Researcher: An arginine sits amid the leucines and isoleucines of a helical face on our target, an AbiV family abortive infection protein from Pseudomonadaceae.

The target sequence is MDRKEIARHVIKNSLEDIRAITILLDQKLEMQAISLIYAAIDRLAWLDAEKEESGSTEYKNWVDTFLFNGEVFNFNADDLWAARCGNIHTGAAESRDYRADRASVIYYHVNTASISNDKLLAMIDPIAIHIGVPVKKIRLVDHYWLAARFIDSVSRYEDYLLAADVGKLREVQAKSDRQLLFQAVE

The starting minibinder is MRRRFSDRELFELARNEFAQSPRNRRRVELFVRLNRLLTDFRRRNGSDSDDDIYEDILYDIFLFYREA

Co-folded model of the target and the binder:
Amino acid sequence: MDRKEIARHVIKNSLEDIRAITILLDQKLEMQAISLIYAAIDRLAWLDAEKEESGSTEYKNWVDTFLFNGEVFNFNADDLWAARCGNIHTGAAESRDYRADRASVIYYHVNTASISNDKLLAMIDPIAIHIGVPVKKIRLVDHYWLAARFIDSVSRYEDYLLAADVGKLREVQAKSDRQLLFQAVE
Amino acid sequence: MRRRFSDRELFELARNEFAQSPRNRRRVELFVRLNRLLTDFRRRNGSDSDDDIYEDILYDIFLFYREA
């Protein structure tokens, strides 16, 4: 396979994840879409990790590089990792890292229109009361923003693979070939 | 460099994110619309349509999304 074929092959499962995520959002299954986004990022961070296993460091590095693309947002990679851990392990908004004061709480919402400064602040106060978390420790994240950002991150990762040295590309390819595939049985 | 955000700074960052929300929603909905066409194609051609053709169409949808 040439470089273009390898990169396309590596992101193949991510394209299926994107399709599933967007279908879930269209069907108003937003929390399920969020869970799938986190799982998809886990798999991509593992693919790209320079070591056999990946953890919070590899996840946060992947997020900073490809999801955030060097931009600054109202939440950071620590917050996203904490939300991922809470989502996967307990389904709770509060995480171990929040309780240890290492991260804030991400609260997800659907935003179908621009939000004025006053409306944004007004949304945070009732949320803080409802979940019992101080306002300054809440970060609002739009479902469609996160999904669109994830789709763009797959595009950036493909571009990265197209430009990567051959050794890196082969390592990612080898990991990609090891990912679990469902096989039809006759 | 350590960065501590004031309430105003956090508000402005969130506002910038939400200002892109209509565009982000339209982009996701484009992907959904294109994937509905793929679903309709597979339904009309049966459940055992060629996986290589499916994967090519899904990748083409992804490329189209990148340009939109």

Modeller: That is target Arg19, and the binder lays two helices across the site. All structures and binding outcomes here are computed, with nothing measured. Edited residues are always the binder's, and their partners the target's.

Researcher: The first trial changes Arg25 to His and Arg27 to Gly. Arg25 rests on target Tyr144 near the like-charged Lys28, and Arg27 pairs with Asp152. How does this compare with the start, our incumbent?

Modeller: It is predicted to bind far more weakly, with no reliable placement. Glycine cannot keep the salt bridge and may loosen the helix, though either edit could be responsible.

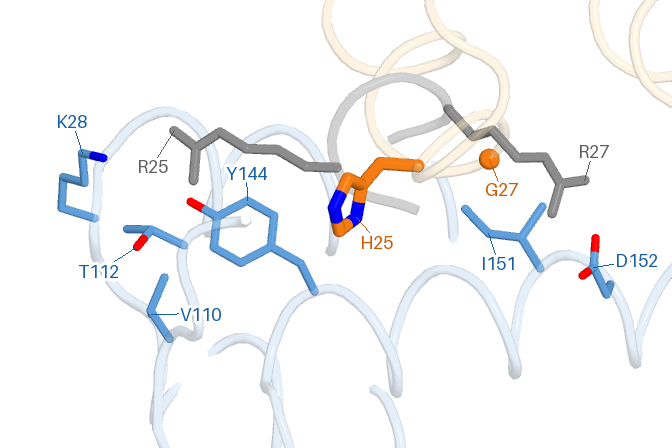
Arg25 to His and Arg27 to Gly near target Lys28, Tyr144 and Asp152, with old side chains gray, new ones orange and target residues blue. In every panel, a dashed line is a polar contact in that particular model; the text counts only contacts that most of the models share.

Researcher: Do Asn24 to Ile, Arg25 to Trp and Asn35 to Asp cost us anything? Asn24 touches target Trp145 and Ala148, Arg25 touches Tyr144, and Asn35 hydrogen-bonds to Arg19.

Modeller: Yes, much of the predicted binding is lost, and the complex is uncertain. The bulkier groups at 24 and 25 may fit poorly.

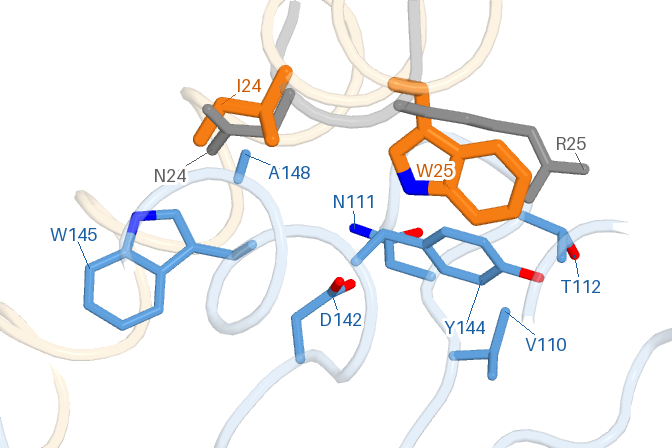
Arg25 to Trp and Asn24 to Ile near target Tyr144, Trp145 and Ala148.

Researcher: Is binding preserved with Phe5 to Tyr, Phe11 to His and Arg25 to Phe? The old residues contact target Val72, Leu120 and Leu121, and Tyr144, respectively.

Modeller: No, the prediction is reduced. None of the replacements holds a steady contact, and binder Leu10 leaves target Arg139. The loss of packing may explain it.

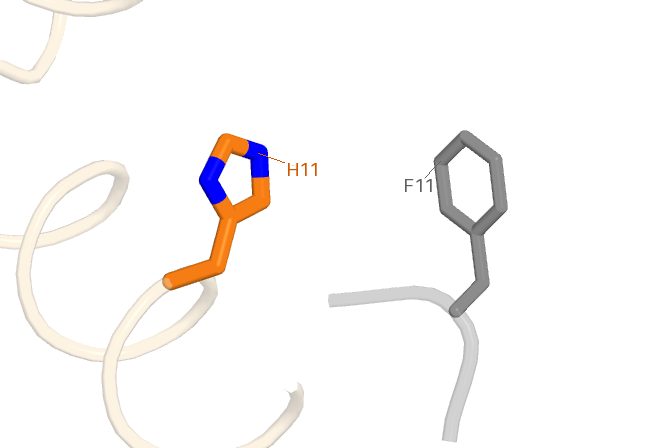
Phe11 to His, with the old binder laid onto the new pose and no target residue close enough to draw.

Researcher: Next are Phe31 to Asn, Val32 to Leu and Phe62 to Thr. Phe31 covers target Ile18 and Thr22, Val32 meets Thr22 and Asp26, and Phe62 sits among Ile11, Leu15, Ile18, Ile151, Val154 and Ser155. Is affinity lost or gained?

Modeller: Predicted affinity falls sharply, and no convincing pose emerges. Small polar groups probably cannot cover the hydrophobic surface that the two rings occupy.

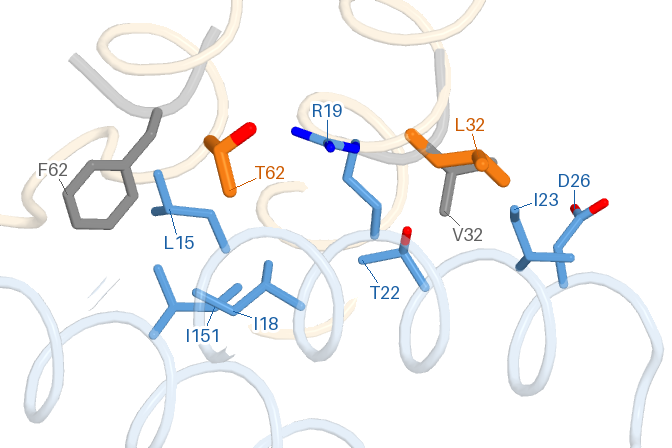
Phe62 to Thr and Val32 to Leu near target Leu15, Ile18, Thr22 and Ile151.

Researcher: What's the likely effect of Leu13 to Ala, Val32 to Ile and Tyr65 to His? Leu13 lies against target Val72, Phe73 and Asn74, Val32 against Thr22 and Asp26, and Tyr65 against Ile151.

Modeller: Likely a loss in binding. Ile32 and His65 keep their partners, but Ala13 no longer reaches Val72, and binder Arg66 drops its hydrogen bond to Ser155. Thinner packing on the target loop may contribute.

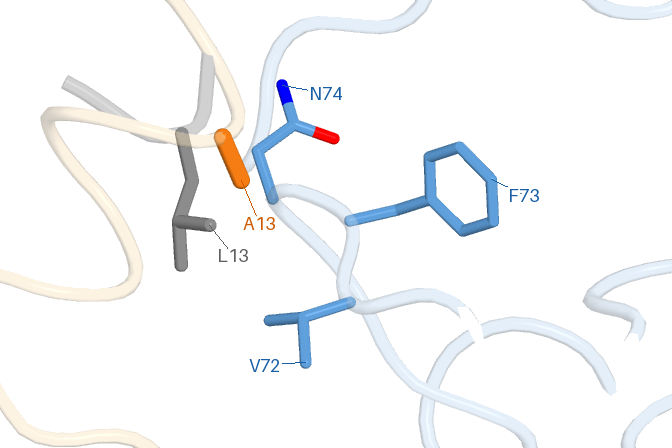
Leu13 to Ala beside target Val72, Phe73 and Asn74.

Researcher: Is binding lower or higher after Phe18 to Leu, Asp56 to Asn and Tyr59 to Glu? Phe18 nestles among target residues including His109, Leu120 and Leu140. Asp56 pairs with Arg8, while Tyr59 lies on Arg8 and Leu15 and hydrogen-bonds to Glu158.

Modeller: Far lower in the prediction, with no dependable pose. Two rings and a salt bridge go together, and Glu59 would probably repel Glu158.

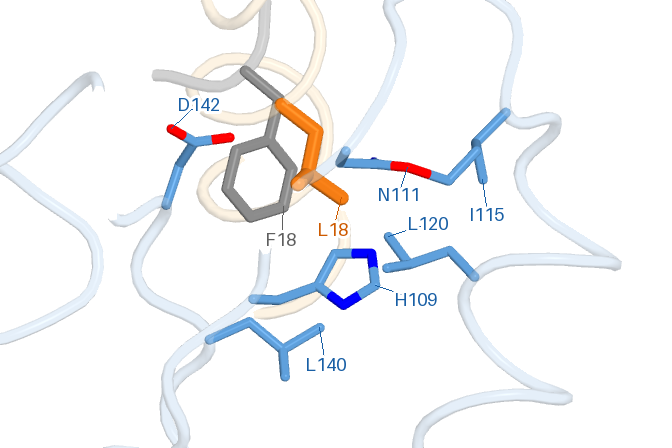
Phe18 to Leu near target His109, Ile115, Leu120 and Leu140.

Researcher: Compare Phe31 to Asn plus Arg66 to Leu with the incumbent. Phe31 covers target Ile18 and Thr22, and Arg66 bonds with Ser155, Glu158 and Asp159.

Modeller: It is modelled as binding far more weakly, without a settled position. Asn31 again accompanies a large loss, but leucine's inability to pair with the acidic patch could matter too.

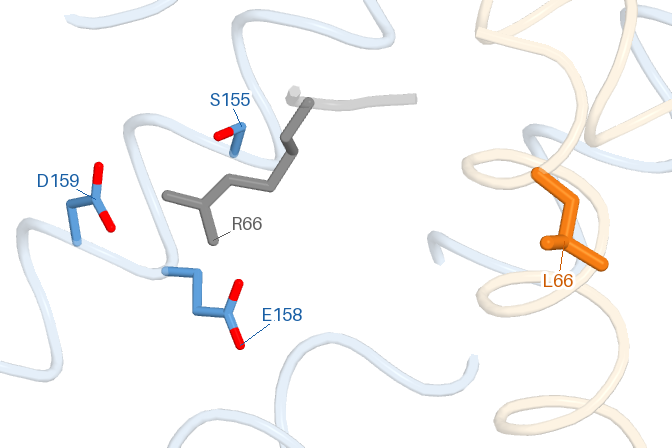
Arg66 to Leu near target Ser155, Glu158 and Asp159, with the variant laid onto the earlier pose.

Researcher: Is there a cost to Leu58 to Ile and Phe62 to Val? Leu58 touches target Leu15, Glu16 and Arg19, and Phe62 fills the neighbouring hydrophobic pocket.

Modeller: Yes, a large predicted cost, and the docking is unresolved. Both replacements are nonpolar, so size and shape probably matter here. Both are also beta-branched, which helices tolerate less well.

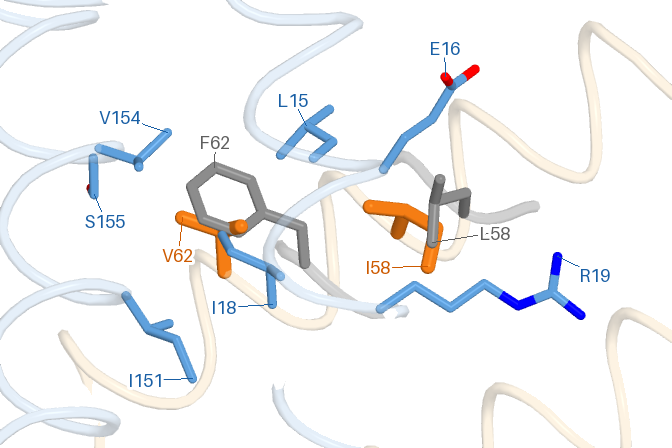
Phe62 to Val and Leu58 to Ile near target Leu15, Ile18, Arg19 and Ile151.

Researcher: Is binding preserved with Phe11 to Gln and Arg15 to Lys? Phe11 leans on target Leu120 and Leu121, while Arg15 only brushes Ile115, Asn117 and Leu120.

Modeller: Yes, essentially preserved in the model. Gln11 just grazes Leu121, but Lys15 packs there, pairs with Asp118 and makes a backbone hydrogen bond with Asn117. That may offset packing lost here and elsewhere. The incumbent stays.

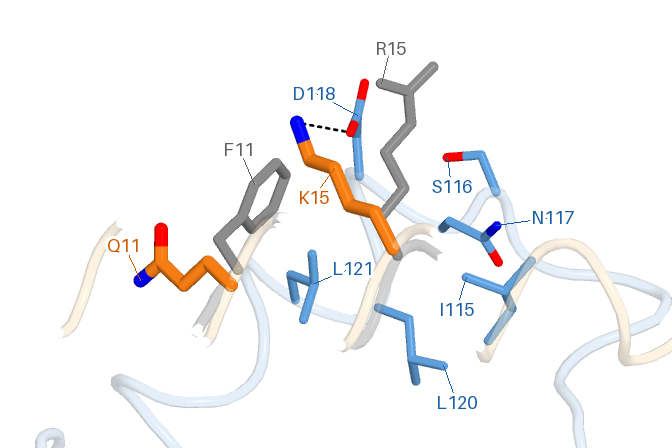
Arg15 to Lys and Phe11 to Gln near target Asn117, Asp118, Leu120 and Leu121.

Researcher: Do Asn24 to Trp, Arg25 to Leu and Phe31 to Arg lose or gain affinity? The originals touch target Trp145 and Ala148, Tyr144, and Ile18 and Thr22, respectively.

Modeller: They lose a great deal of predicted affinity, leaving no trustworthy pose. Arg31 would bring charge to a hydrophobic patch near target Arg19, and Trp24 may crowd its neighbours.

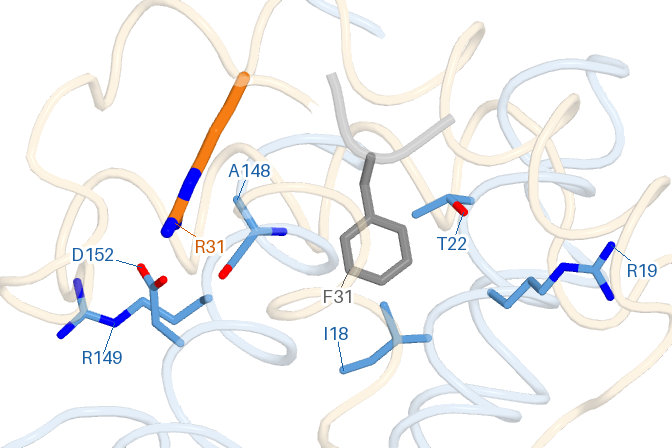
Phe31 to Arg near target Ile18, Arg19 and Thr22, with the variant laid onto the earlier pose.

Researcher: What's the likely effect of Phe11 to Tyr and Glu17 to Gln? Phe11 touches target Leu120 and Leu121, and Glu17 hydrogen-bonds to Asn74 and rests on Trp145.

Modeller: Likely a gain in binding, and both edits carry forward. Tyr11 keeps Leu121. Gln17 keeps its partners and adds hydrogen bonds to the backbone of Leu140 and Asp142. An amide can donate hydrogen bonds where a carboxylate cannot, which plausibly explains the gain.

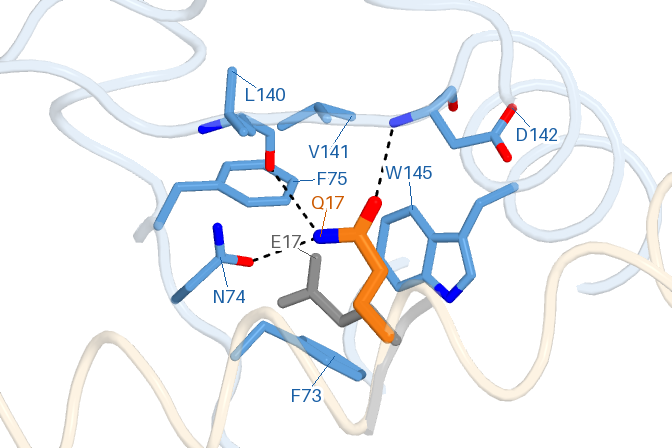
Glu17 to Gln among target Asn74, Leu140, Asp142 and Trp145.

Researcher: Is binding lower or higher after Asn16 to Arg, Ser21 to Thr and Asn35 to Asp? Asn16 has no steady partner, Ser21 hydrogen-bonds to target Asp142, and Asn35 to Arg19.

Modeller: Neither, it is predicted to be essentially the same, so the incumbent stays. Arg16 finds no partner, Thr21 keeps its hydrogen bond, and Asp35 forms a salt bridge with Arg19. Largely unchanged partners may explain the tie.

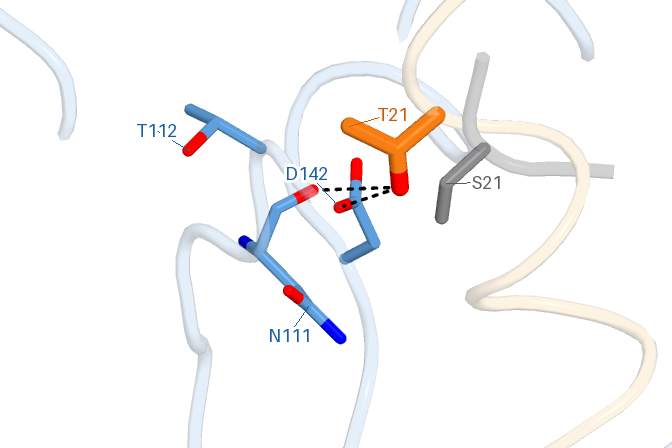
Ser21 to Thr near target Asn111, Thr112 and Asp142.

Researcher: How do Tyr11 to Arg, Glu55 to Asp and Tyr65 to Phe compare with the incumbent? Tyr11 touches target Leu121, Glu55 engages Arg8 and Lys12, and Tyr65 lies on Ile151.

Modeller: The variant is predicted to bind more tightly and becomes the incumbent. Arg11 skims Leu121, which binder Phe18 now reaches. Asp55 keeps both partners despite nearing Glu16, and Phe65 adds Ala148. Better hydrophobic packing may outweigh Arg66's lost salt bridge to Glu158, but no edit is isolated.

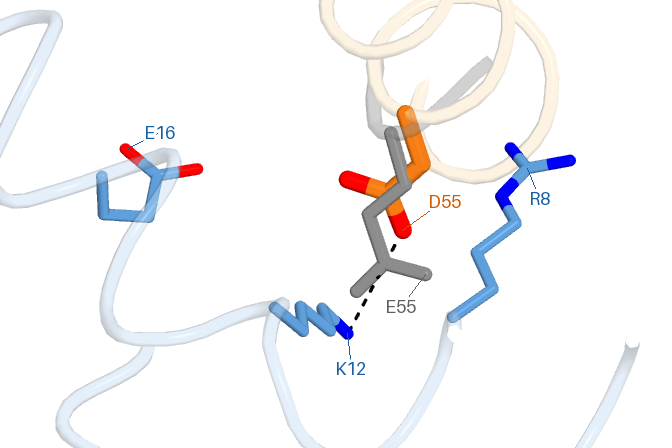
Glu55 to Asp near target Arg8, Lys12 and Glu16.

Researcher: Do Gln17 to Lys and Thr39 to Gly cost anything? Gln17 bonds to target Asn74 and the backbone of Leu140 and Asp142, and Thr39 to Arg19.

Modeller: Yes, predicted binding drops steeply and the binder shifts. Lys17 moves to Ile115 and Leu120, Gly39 hardly reaches Arg19, and binder Phe5 and Leu13 leave Val72. Lysine probably cannot reproduce the amide's mix of donating and accepting bonds.

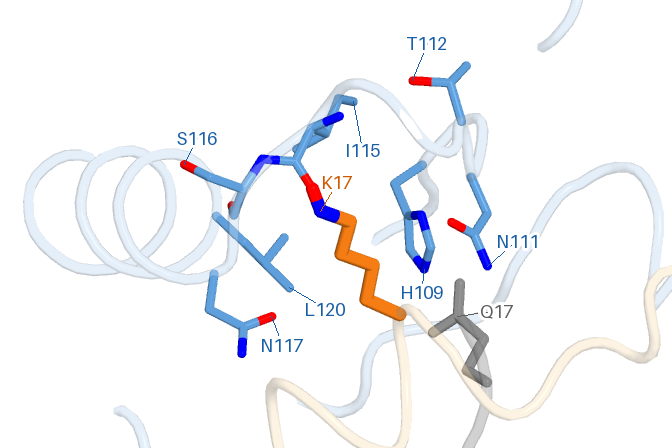
Gln17 to Lys near target Ile115 and Leu120, with the old binder laid onto the new pose.

Researcher: Is binding preserved with Arg2 to Gln, Ser21 to Ala and Thr39 to Asp? In this incumbent, Arg2 brushes target Asn76 and Asp78, Ser21 brushes Asp142 and Trp145, and Thr39 hydrogen-bonds to Arg19.

Modeller: Yes, the prediction is essentially unchanged, and nothing carries forward. Gln2 grazes Asn76, Ala21 rests on Asp142, and Asp39 pairs with Arg19. These positions seem to allow some variation.

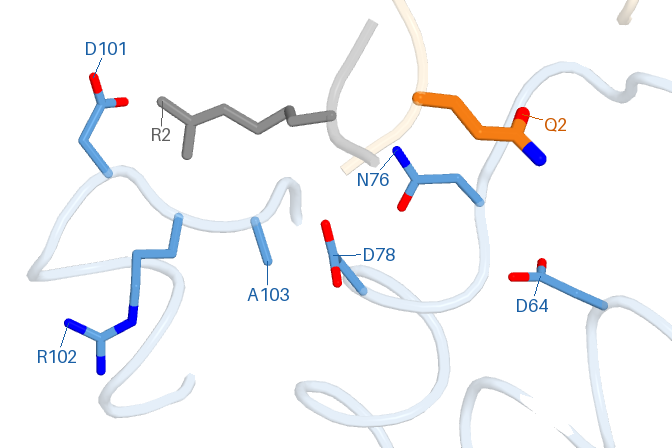
Arg2 to Gln near target Asp64, Asn76 and Asp78.

Researcher: Do Arg11 to Asn and Leu13 to Trp lose or gain affinity? Arg11 skims target Leu121, and Leu13 lies against Val72, Phe73 and Asn74.

Modeller: Computed affinity falls a long way, and the placement is doubtful. Position 11 has accepted varied residues, so I suspect tryptophan is too bulky for the target loop.

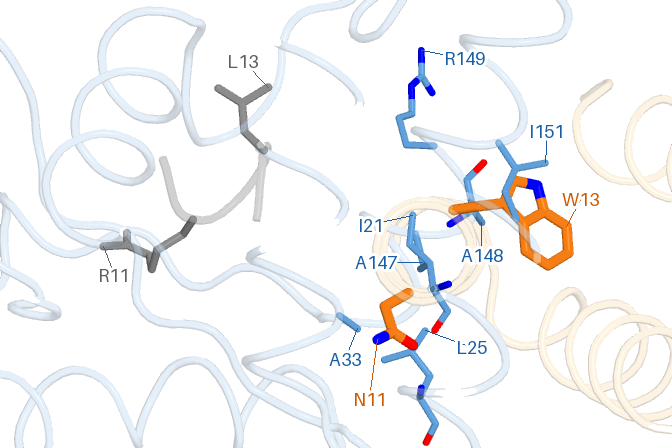
Leu13 to Trp and Arg11 to Asn, with the variant laid onto the earlier pose and target Ile21, Leu25, Ala148 and Ile151 drawn.

Researcher: What's the likely effect of Asn16 to Arg and Asn35 to Asp with Ser21 retained? Asn16 still lacks a partner, and Asn35 hydrogen-bonds to target Arg19 and Thr22.

Modeller: Likely a gain, and both edits are kept. Asp35 forms a salt bridge with Arg19, Arg16 stays unengaged, and binder Arg66 gains a hydrogen bond to Ser155. Charge pairing is a plausible cause. The earlier tie included Thr21 and a different incumbent, so I can't say which difference matters.

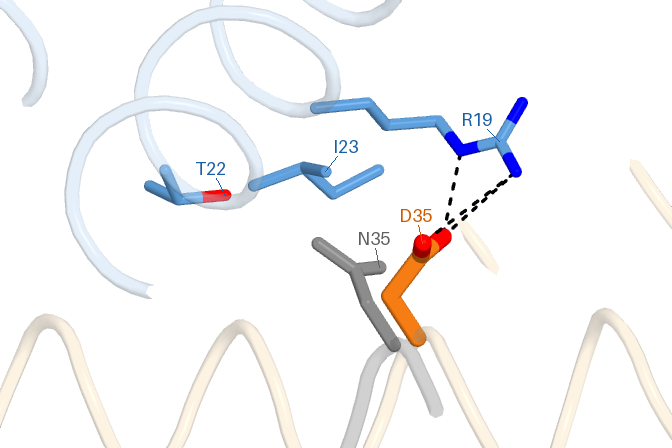
Asn35 to Asp near target Arg19, Thr22 and Ile23.

Researcher: Is binding lower or higher after Ala19 to His and Phe62 to Ala? Binder Ala19 grazes target Asn117, and Phe62 fills the pocket around Leu15, Ile18 and Ile151.

Modeller: Much lower in the prediction, with no credible pose. Alanine would leave that pocket largely empty. Every smaller residue tried at 62 accompanies a large loss, though always alongside other edits.

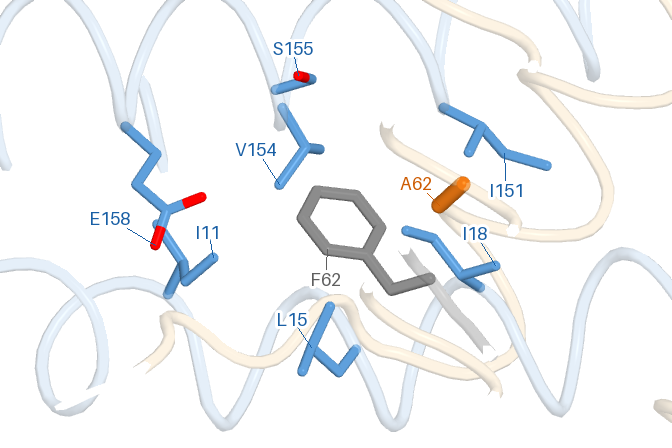
Phe62 to Ala near target Leu15, Ile18, Ile151 and Val154, with the variant laid onto the earlier pose.

Researcher: Which design is best overall?

Modeller: The incumbent, with Arg11, Arg16, Gln17, Asp35, Asp55 and Phe65. It is predicted to bind far better than the start, with a confidently modelled interface.

Its sequence is MRRRFSDRELRELARRQFAQSPRNRRRVELFVRLDRLLTDFRRRNGSDSDDDIYDDILYDIFLFFREA

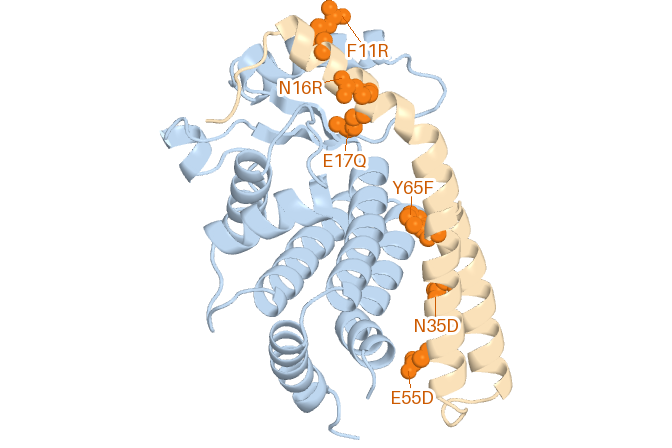
The final complex, with the target pale blue, the binder pale orange and side chains that differ from the start as orange spheres.

Researcher: What does this target want from a binder?

Modeller: The predictions favor aromatic rings on its hydrophobic patches: binder Phe62 and Phe65 around target Ile151, Phe31 on Ile18, Tyr59 on Leu15, and Phe18 by Leu120 and Leu140. They favor a medium-sized Leu13 on the Val72 loop, and an amide at 17 for Asn74 and the nearby backbone.

Around these, they favor opposite charges: binder Asp35 with target Arg19, Asp55 with Lys12, Asp56 with Arg8, Arg27 with Asp152, and Arg66 with Asp159. Positions 2, 11 and 21 look more forgiving.

They disfavor smaller residues at 62, polar ones at 31, lysine at 17, bulk at 13 or 24, and replacing Arg25, despite its nearness to target Lys28. Since the edits come in groups, each of these preferences is an inference.